Target, an HPt domain-containing protein from Planctomycetota: MAGLTADQRQRFSAALTRLDGDEDTLVMLAEMVTEDAPTMVAQLESEIDSGKLEDVAQTGHALKGLLSTFETGQPVSDLQPIIEAARSGDSGEVAVLFKSAQPRLRELVSEIGNLS

Starting antibody Fv, with VH and VL each numbered sequentially: VH: QVQLVQSGAEVKKPGASVKVSCKGSGYNFRVSFMHWVRQAPGQRLEWIGEIFAVDGDAKYNQKFKGRVTLTVDISASTAYMELSSLRSEDTAVYYCARGGKSFQRRRELAIWGQGTLVTVSS VL: DVVMTQSPLSLPVTPGEPASISCRSSQSLEDKFGDGFLNWYLQKPGQSPQLLIYGVSNRASGVPDRFSGSGSGTDFTLKISRVEAEDVGVYYCMQGSYDPPTFGQGTKVEIK

A model of the two together, with the target as the first chain:
Amino acid sequence: MAGLTADQRQRFSAALTRLDGDEDTLVMLAEMVTEDAPTMVAQLESEIDSGKLEDVAQTGHALKGLLSTFETGQPVSDLQPIIEAARSGDSGEVAVLFKSAQPRLRELVSEIGNLS
Amino acid sequence: QVQLVQSGAEVKKPGASVKVSCKGSGYNFRVSFMHWVRQAPGQRLEWIGEIFAVDGDAKYNQKFKGRVTLTVDISASTAYMELSSLRSEDTAVYYCARGGKSFQRRRELAIWGQGTLVTVSS
Amino acid sequence: DVVMTQSPLSLPVTPGEPASISCRSSQSLEDKFGDGFLNWYLQKPGQSPQLLIYGVSNRASGVPDRFSGSGSGTDFTLKISRVEAEDVGVYYCMQGSYDPPTFGQGTKVEIK
């Protein structure tokens, strides 16, 4: 397989360290993210728009788990306040937090997609 | 080729524990979901739980929570299911099965092990 | 738990004729992931289950085109356009949309 670029290795160096430097596994995880994450982000948006807060918490938790293989800081860490606001029943706060996080979540998914 | 090979049949007394192994080959074991499903004689299939091998995160059917533990050994490409406090109604064939290649398809159980008969008798 | 109910539970068939198996869920499977997660498995005598249909209507690798799946919401169907002797066994539907994933009772298909 063609290798990762130096910039990609630097961007995901923490993730590679957690995988003991296993670039092939990182690429396979990236394929999984590329398959699922765009749909999960869209699902989360739909659930927020519909006020389905219990579903927001579940989808947010799943998305956070999937993306945490690649990034443990922002924007992935922004999912936790969204999950907590949803569990508290605060639909207004959920909408504000998601609007703030959404562009960077989509950018991260794209960056991960470029690994494969 | 993708294969799942399970450990052999077990005979246990009520109250004991059993640990069934499932060795995977022919795919990246680390980036996979392993499922456990059982079938008691004449009964439908029953899902026990799933485990994501890369981080060992497991989800269980609540019916078995507290009695079942799923684990993986990445270096051996092997998944394990341990069921404790066995009862006669736990007599069944226990299957491991590998899920699909994505999170949304993780429950597409495309590859199955050969099954392990666990008999619980007094 | 979501209850999956199959009909019929026993299906004697004549080779070359069509067969149809119904699967009904106690809740709509069209939820947060769109079309819902509904699979069909065949367990031939003495064998492990094998995946036939995933995602309601997609044939698994190596599955003949005489098998087709359809349905939405709570009602799903597996059809075999021309039953062959090798198709005997127990057919199970499975939902994976809700925790825990659950299976139907099974439909035993046998040659009459």

All structures and effects below were computed, and none was confirmed by experiment.

## Mutant 1: VH 52 and 102

For VH p.Phe52Leu with VH p.Ser102Asn, the predicted binding verdict was strongly unfavorable. In the starting design, VH Phe52 had rested against target Met32, and VH Ser102 against target Glu35. The mutant could not be placed reliably on the target, so its contacts offered no explanation. The starting design remained the template, the running best on which edits were made.

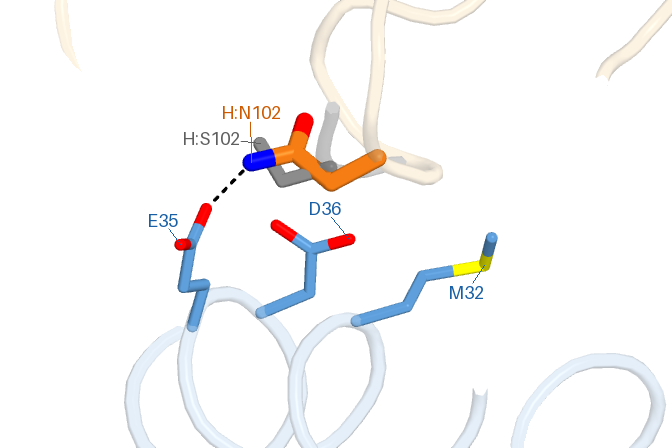
VH p.Ser102Asn, with the old side chain in gray, the new one in orange, and target Met32, Glu35 and Asp36 in blue. The close-ups each come from a single predicted structure, whose polar contacts are dashed; the description keeps to bonds found in a majority of the models.

## Mutant 2: VH 28 and 31

Predicted affinity after VH p.Asn28Gln and VH p.Val31Trp was greatly reduced. In CDR-H1, Asn28 had hydrogen-bonded to target Thr25, while Val31 lay against target Met28 and Leu29. No dependable pose emerged. Tryptophan may have been too bulky for the valine's place, but the edits were not tested separately.

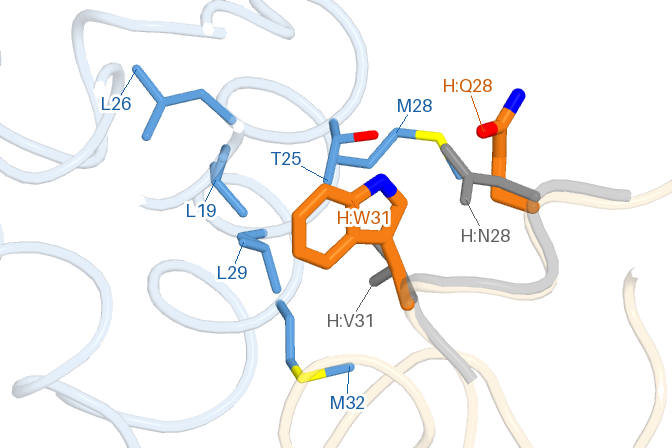
VH p.Val31Trp and p.Asn28Gln, laid onto the template's pose, with target Thr25, Met28, Leu29 and Met32.

## Mutant 3: VH 30 and 103

The computed binding change for VH p.Arg30Val with VH p.Phe103His was a decrease. VH Arg30 had formed salt bridges with target Asp20 and Asp22, and VH Phe103 had packed against target Asp36, Met40 and Ala62. The mutant's placement was uncertain. Either the lost charge or the more polar ring could have contributed.

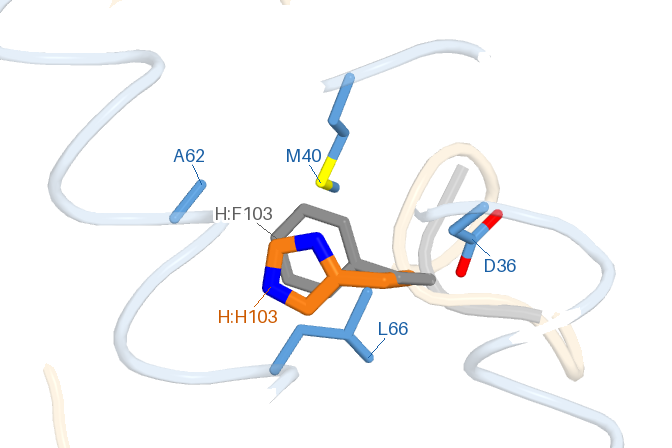
VH p.Phe103His with target Asp36, Met40, Ala62 and Leu66.

## Mutant 4: VH 54 and 104

Together, VH p.Val54Tyr and VH p.Gln104Asn were predicted to weaken binding. VH Val54 had only grazed target Leu19, whereas tyrosine packed against it and Leu29. The shorter VH Asn104 kept the backbone hydrogen bond to target Asp36 but lost the side-chain one, and VH Arg30 lost its salt bridge to target Asp20. These losses apparently outweighed the added packing and a new hydrogen bond from VH Ser102 to target Asp36.

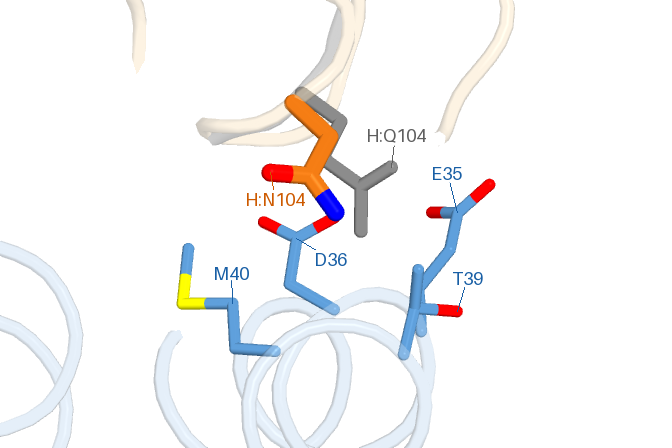
VH p.Gln104Asn with target Glu35, Asp36, Thr39 and Met40.

## Mutant 5: VL 97 and 98

The model suggested that VL p.Ser97Arg with VL p.Tyr98Arg left affinity far higher than before. Neither CDR-L3 position had touched the target steadily. Now VL Arg97 made a backbone hydrogen bond to target Gln58, and VL Arg98 a salt bridge with target Asp55. VH Phe103 also gained packing against target Met32 and Leu66. Positive charge probably suited this acidic stretch of helix. The mutant became the template.

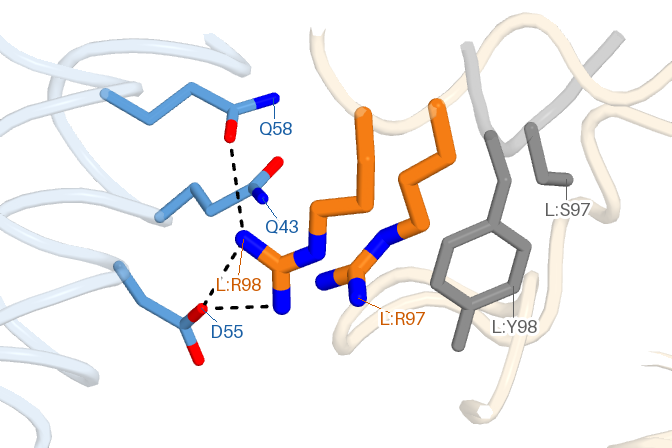
VL p.Ser97Arg and p.Tyr98Arg with target Gln43, Asp55 and Gln58.

## Mutant 6: VH 28 and 59

For VH p.Asn28Lys with VH p.Lys59Glu, the modelled binding verdict was favorable. VH Lys28 leaned on target Met28, as the asparagine had. In CDR-H2, Lys59 had scarcely reached target His61, whereas glutamate packed against it and formed a hydrogen bond. That bond was a plausible source of the gain, although neither edit was isolated. Both were carried forward.

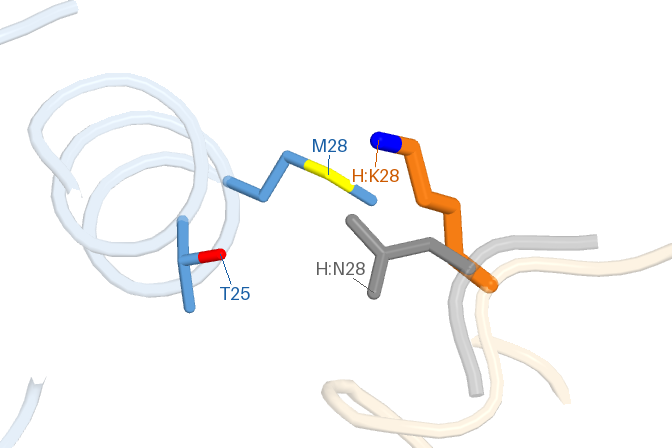
VH p.Asn28Lys with target Thr25 and Met28.

## Mutant 7: VL 98

Expected affinity after VL p.Arg98Gln was sharply reduced. The salt bridge with target Asp55 gave way to glancing contact with Asp55 and Gln58, and VH Phe103 and Gln104 lost some packing. New bonds from VH Lys28 to target Asp22 and Thr25 did not compensate. This single edit pointed to the arginine's charge as important.

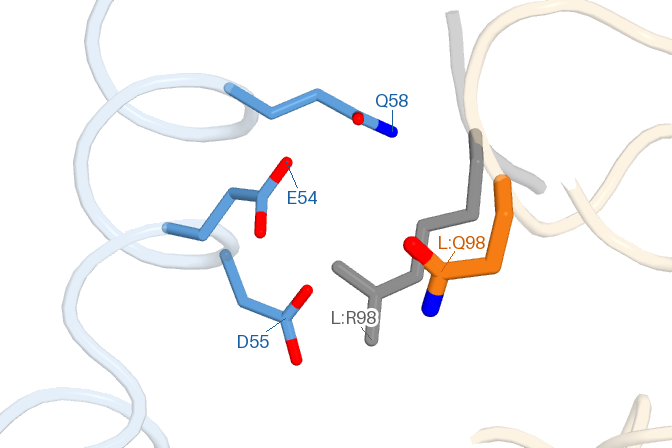
VL p.Arg98Gln with target Glu54, Asp55 and Gln58.

## Mutant 8: VL 98

For VL p.Arg98Asn, the predicted change in binding was a decrease. Asparagine also gave up the salt bridge and merely brushed target Asp55 and Gln58, supporting the inference that a neutral amide could not replace arginine. The contacts did not clearly explain why it cost less than glutamine.

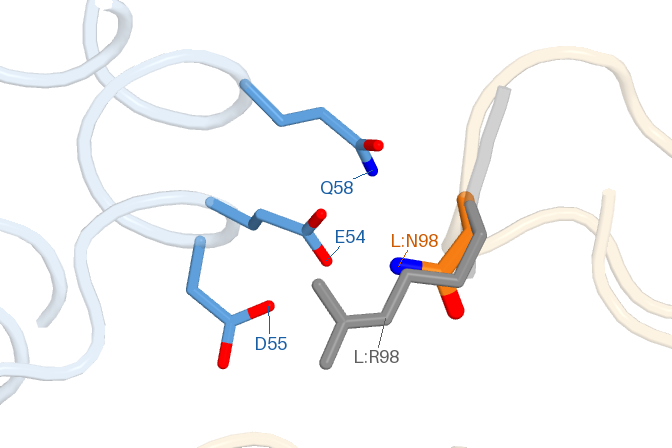
VL p.Arg98Asn with target Glu54, Asp55 and Gln58.

## Mutant 9: VH 59

VH p.Glu59Gln had essentially no effect on predicted binding. Glutamine kept both the hydrogen bond and the packing with target His61. The position therefore seemed to rely on a polar group with the same reach, with or without a negative charge. The template retained glutamate.

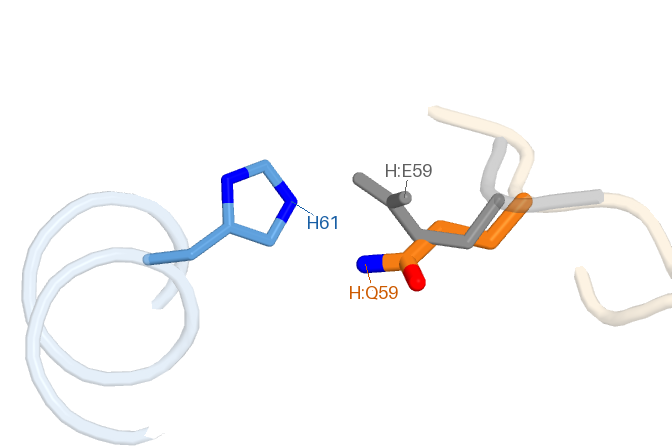
VH p.Glu59Gln with target His61.

## Mutant 10: VH 52 and 104

The model suggested that VH p.Phe52Trp with VH p.Gln104Leu raised affinity. VH Trp52 kept the phenylalanine's contacts with target Leu29 and Met32, though not Thr69. VH Leu104 preserved the backbone hydrogen bond to target Asp36 and extended its packing from Asp36 and Met40 to Thr39, a surface that may suit a nonpolar side chain. Elsewhere, VH Lys28 bonded to target Asp22 and Thr25, and VL Asp31 to target Gln43. Both edits entered the template, their separate shares unknown.

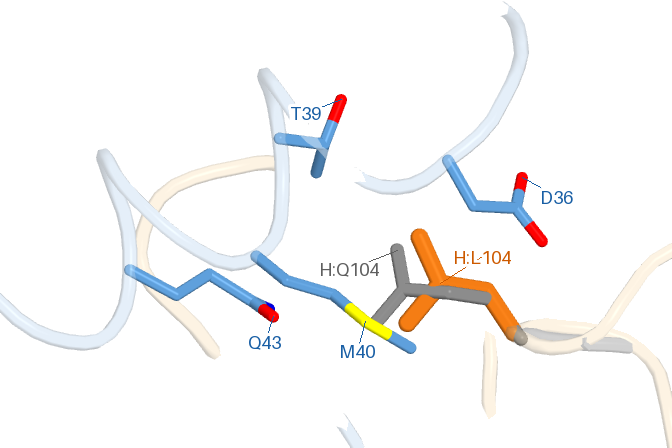
VH p.Gln104Leu with target Asp36, Thr39, Met40 and Gln43.

## Mutant 11: VH 30

For VH p.Arg30Leu, the computed binding verdict was unfavorable. The arginine had packed against target Leu19, hydrogen-bonded to its backbone and formed a salt bridge with target Asp20. Leucine only rested against target Thr25. Its lack of charge and of side-chain hydrogen-bond donors likely explained the loss.

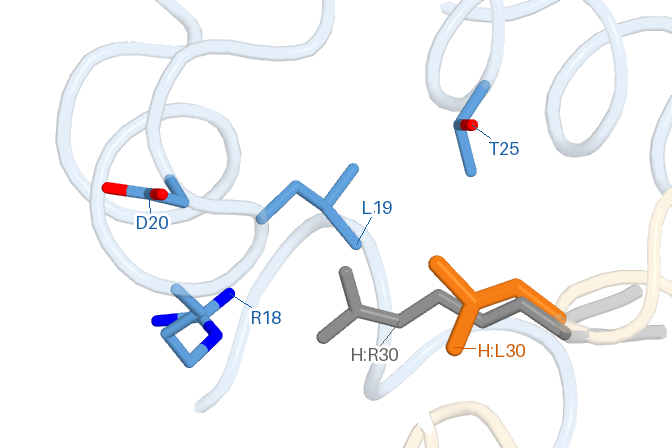
VH p.Arg30Leu with target Arg18, Leu19, Asp20 and Thr25.

## Mutant 12: VH 103 and VL 98

Modelled affinity after VH p.Phe103Asp and VL p.Arg98Tyr was greatly reduced. VH Phe103 had occupied a largely nonpolar patch including target Met32, Met40, Ala62, Gly65 and Leu66, while VL Arg98 had paired with target Asp55. The mutant yielded no trustworthy pose. Aspartate would be poorly suited to that patch, especially beside target Asp36, but removing the arginine probably hurt too.

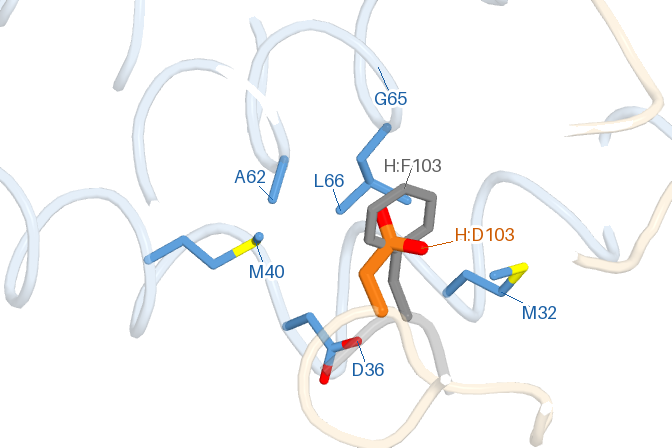
VH p.Phe103Asp with target Met32, Asp36, Met40, Ala62, Gly65 and Leu66.

## Mutant 13: VL 32

The predicted binding change for VL p.Lys32Ser was an increase. This CDR-L1 lysine had lain against target Ala42 and Ser46, whereas serine touched target Glu47. VL Arg98 gained packing with target Glu54 and a hydrogen bond to target Gln58. The smaller residue perhaps let VL settle more snugly against the target. The edit joined the template.

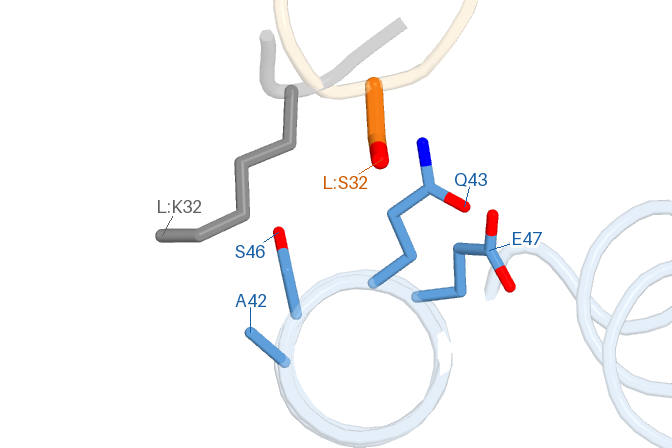
VL p.Lys32Ser with target Ala42, Gln43, Ser46 and Glu47.

## Mutant 14: VH 103 and VL 98

Combined, VH p.Phe103Trp and VL p.Arg98Gln weakened computed binding. VH Trp103 kept most of the phenylalanine's packing and hydrogen-bonded to the backbone of target Ala62. VL Gln98 still bonded to target Gln58 but lacked the salt bridges to Glu54 and Asp55. Given mutant 7, the lost charge was the likelier cause, and tryptophan's own effect stayed unresolved.

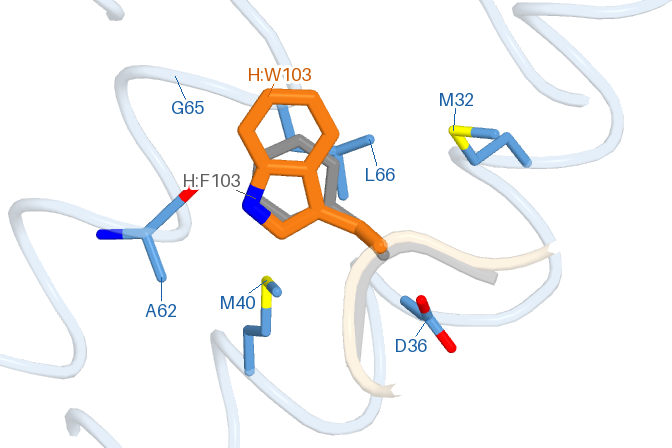
VH p.Phe103Trp with target Met32, Asp36, Met40, Ala62, Gly65 and Leu66.

## Mutant 15: VH 30 and VL 32

The model suggested that VH p.Arg30Trp with VL p.Ser32Asn left affinity lower than before. VH Trp30 still packed against target Leu19 and Thr25, but lost the salt bridge to target Asp20 and the hydrogen bonds to the target backbone at Arg18 and Leu19. VL Asn32 traded contact with target Glu47 for hydrogen bonds to target Ser46 and Lys52. VH Trp52 shifted from target Leu29 and Met32 to Leu66, and VL Arg98 lost its bridge to target Glu54. Removing VH Arg30 probably contributed, as in mutant 11.

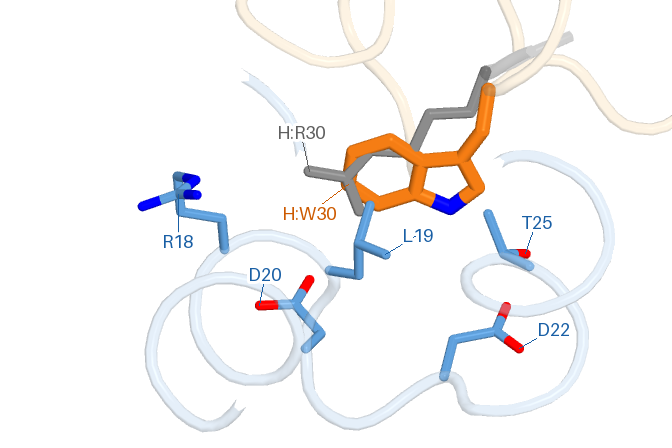
VH p.Arg30Trp with target Arg18, Leu19, Asp20, Asp22 and Thr25.

## Final design

Mutant 13 was the best overall, with predicted binding far better than the start. It carried VH p.Asn28Lys, p.Phe52Trp, p.Lys59Glu and p.Gln104Leu, along with VL p.Lys32Ser, p.Ser97Arg and p.Tyr98Arg, and its interface was modelled with confidence.

Final sequence: VH: QVQLVQSGAEVKKPGASVKVSCKGSGYKFRVSFMHWVRQAPGQRLEWIGEIWAVDGDAEYNQKFKGRVTLTVDISASTAYMELSSLRSEDTAVYYCARGGKSFLRRRELAIWGQGTLVTVSS VL: DVVMTQSPLSLPVTPGEPASISCRSSQSLEDSFGDGFLNWYLQKPGQSPQLLIYGVSNRASGVPDRFSGSGSGTDFTLKISRVEAEDVGVYYCMQGRRDPPTFGQGTKVEIK

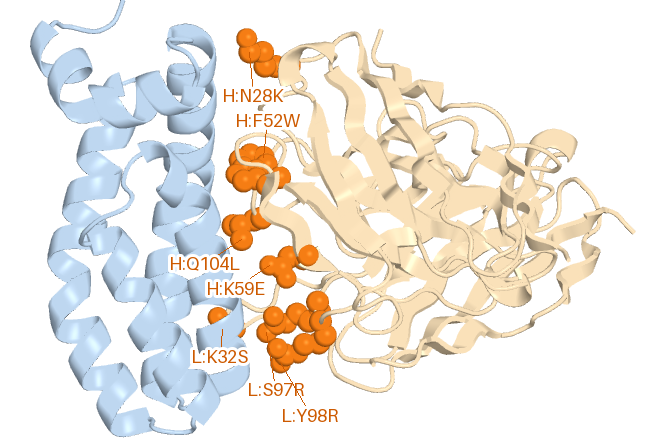
The final complex, with the target in pale blue, the binder in pale orange and side chains that differ from the start as orange spheres.

## What the target wanted

The predictions favored a nonpolar center flanked by positive charges. Centrally, aromatic VH Phe103 covered the patch around target Met32, Met40 and Leu66, supported by hydrophobic VH Val31, Trp52 and Leu104 and by CDR-H3 backbone hydrogen bonds to target Asp36. On the flanks, single edits supported arginine at VH 30, facing target Asp20, and at VL 98, facing target Glu54 and Asp55. VH Lys28 and VL Arg97 added salt bridges, though neither was tested alone. Glutamate or glutamine served at VH 59, opposite target His61, and small serine was preferred to lysine at VL 32.

The clearest thing to avoid was an uncharged replacement for VH Arg30 or VL Arg98. On the weaker evidence of paired edits, the predictions also disfavored histidine or aspartate at VH 103, bulky aromatics at VH 31 or 54, leucine at VH 52, and asparagine at VH 102 or 104.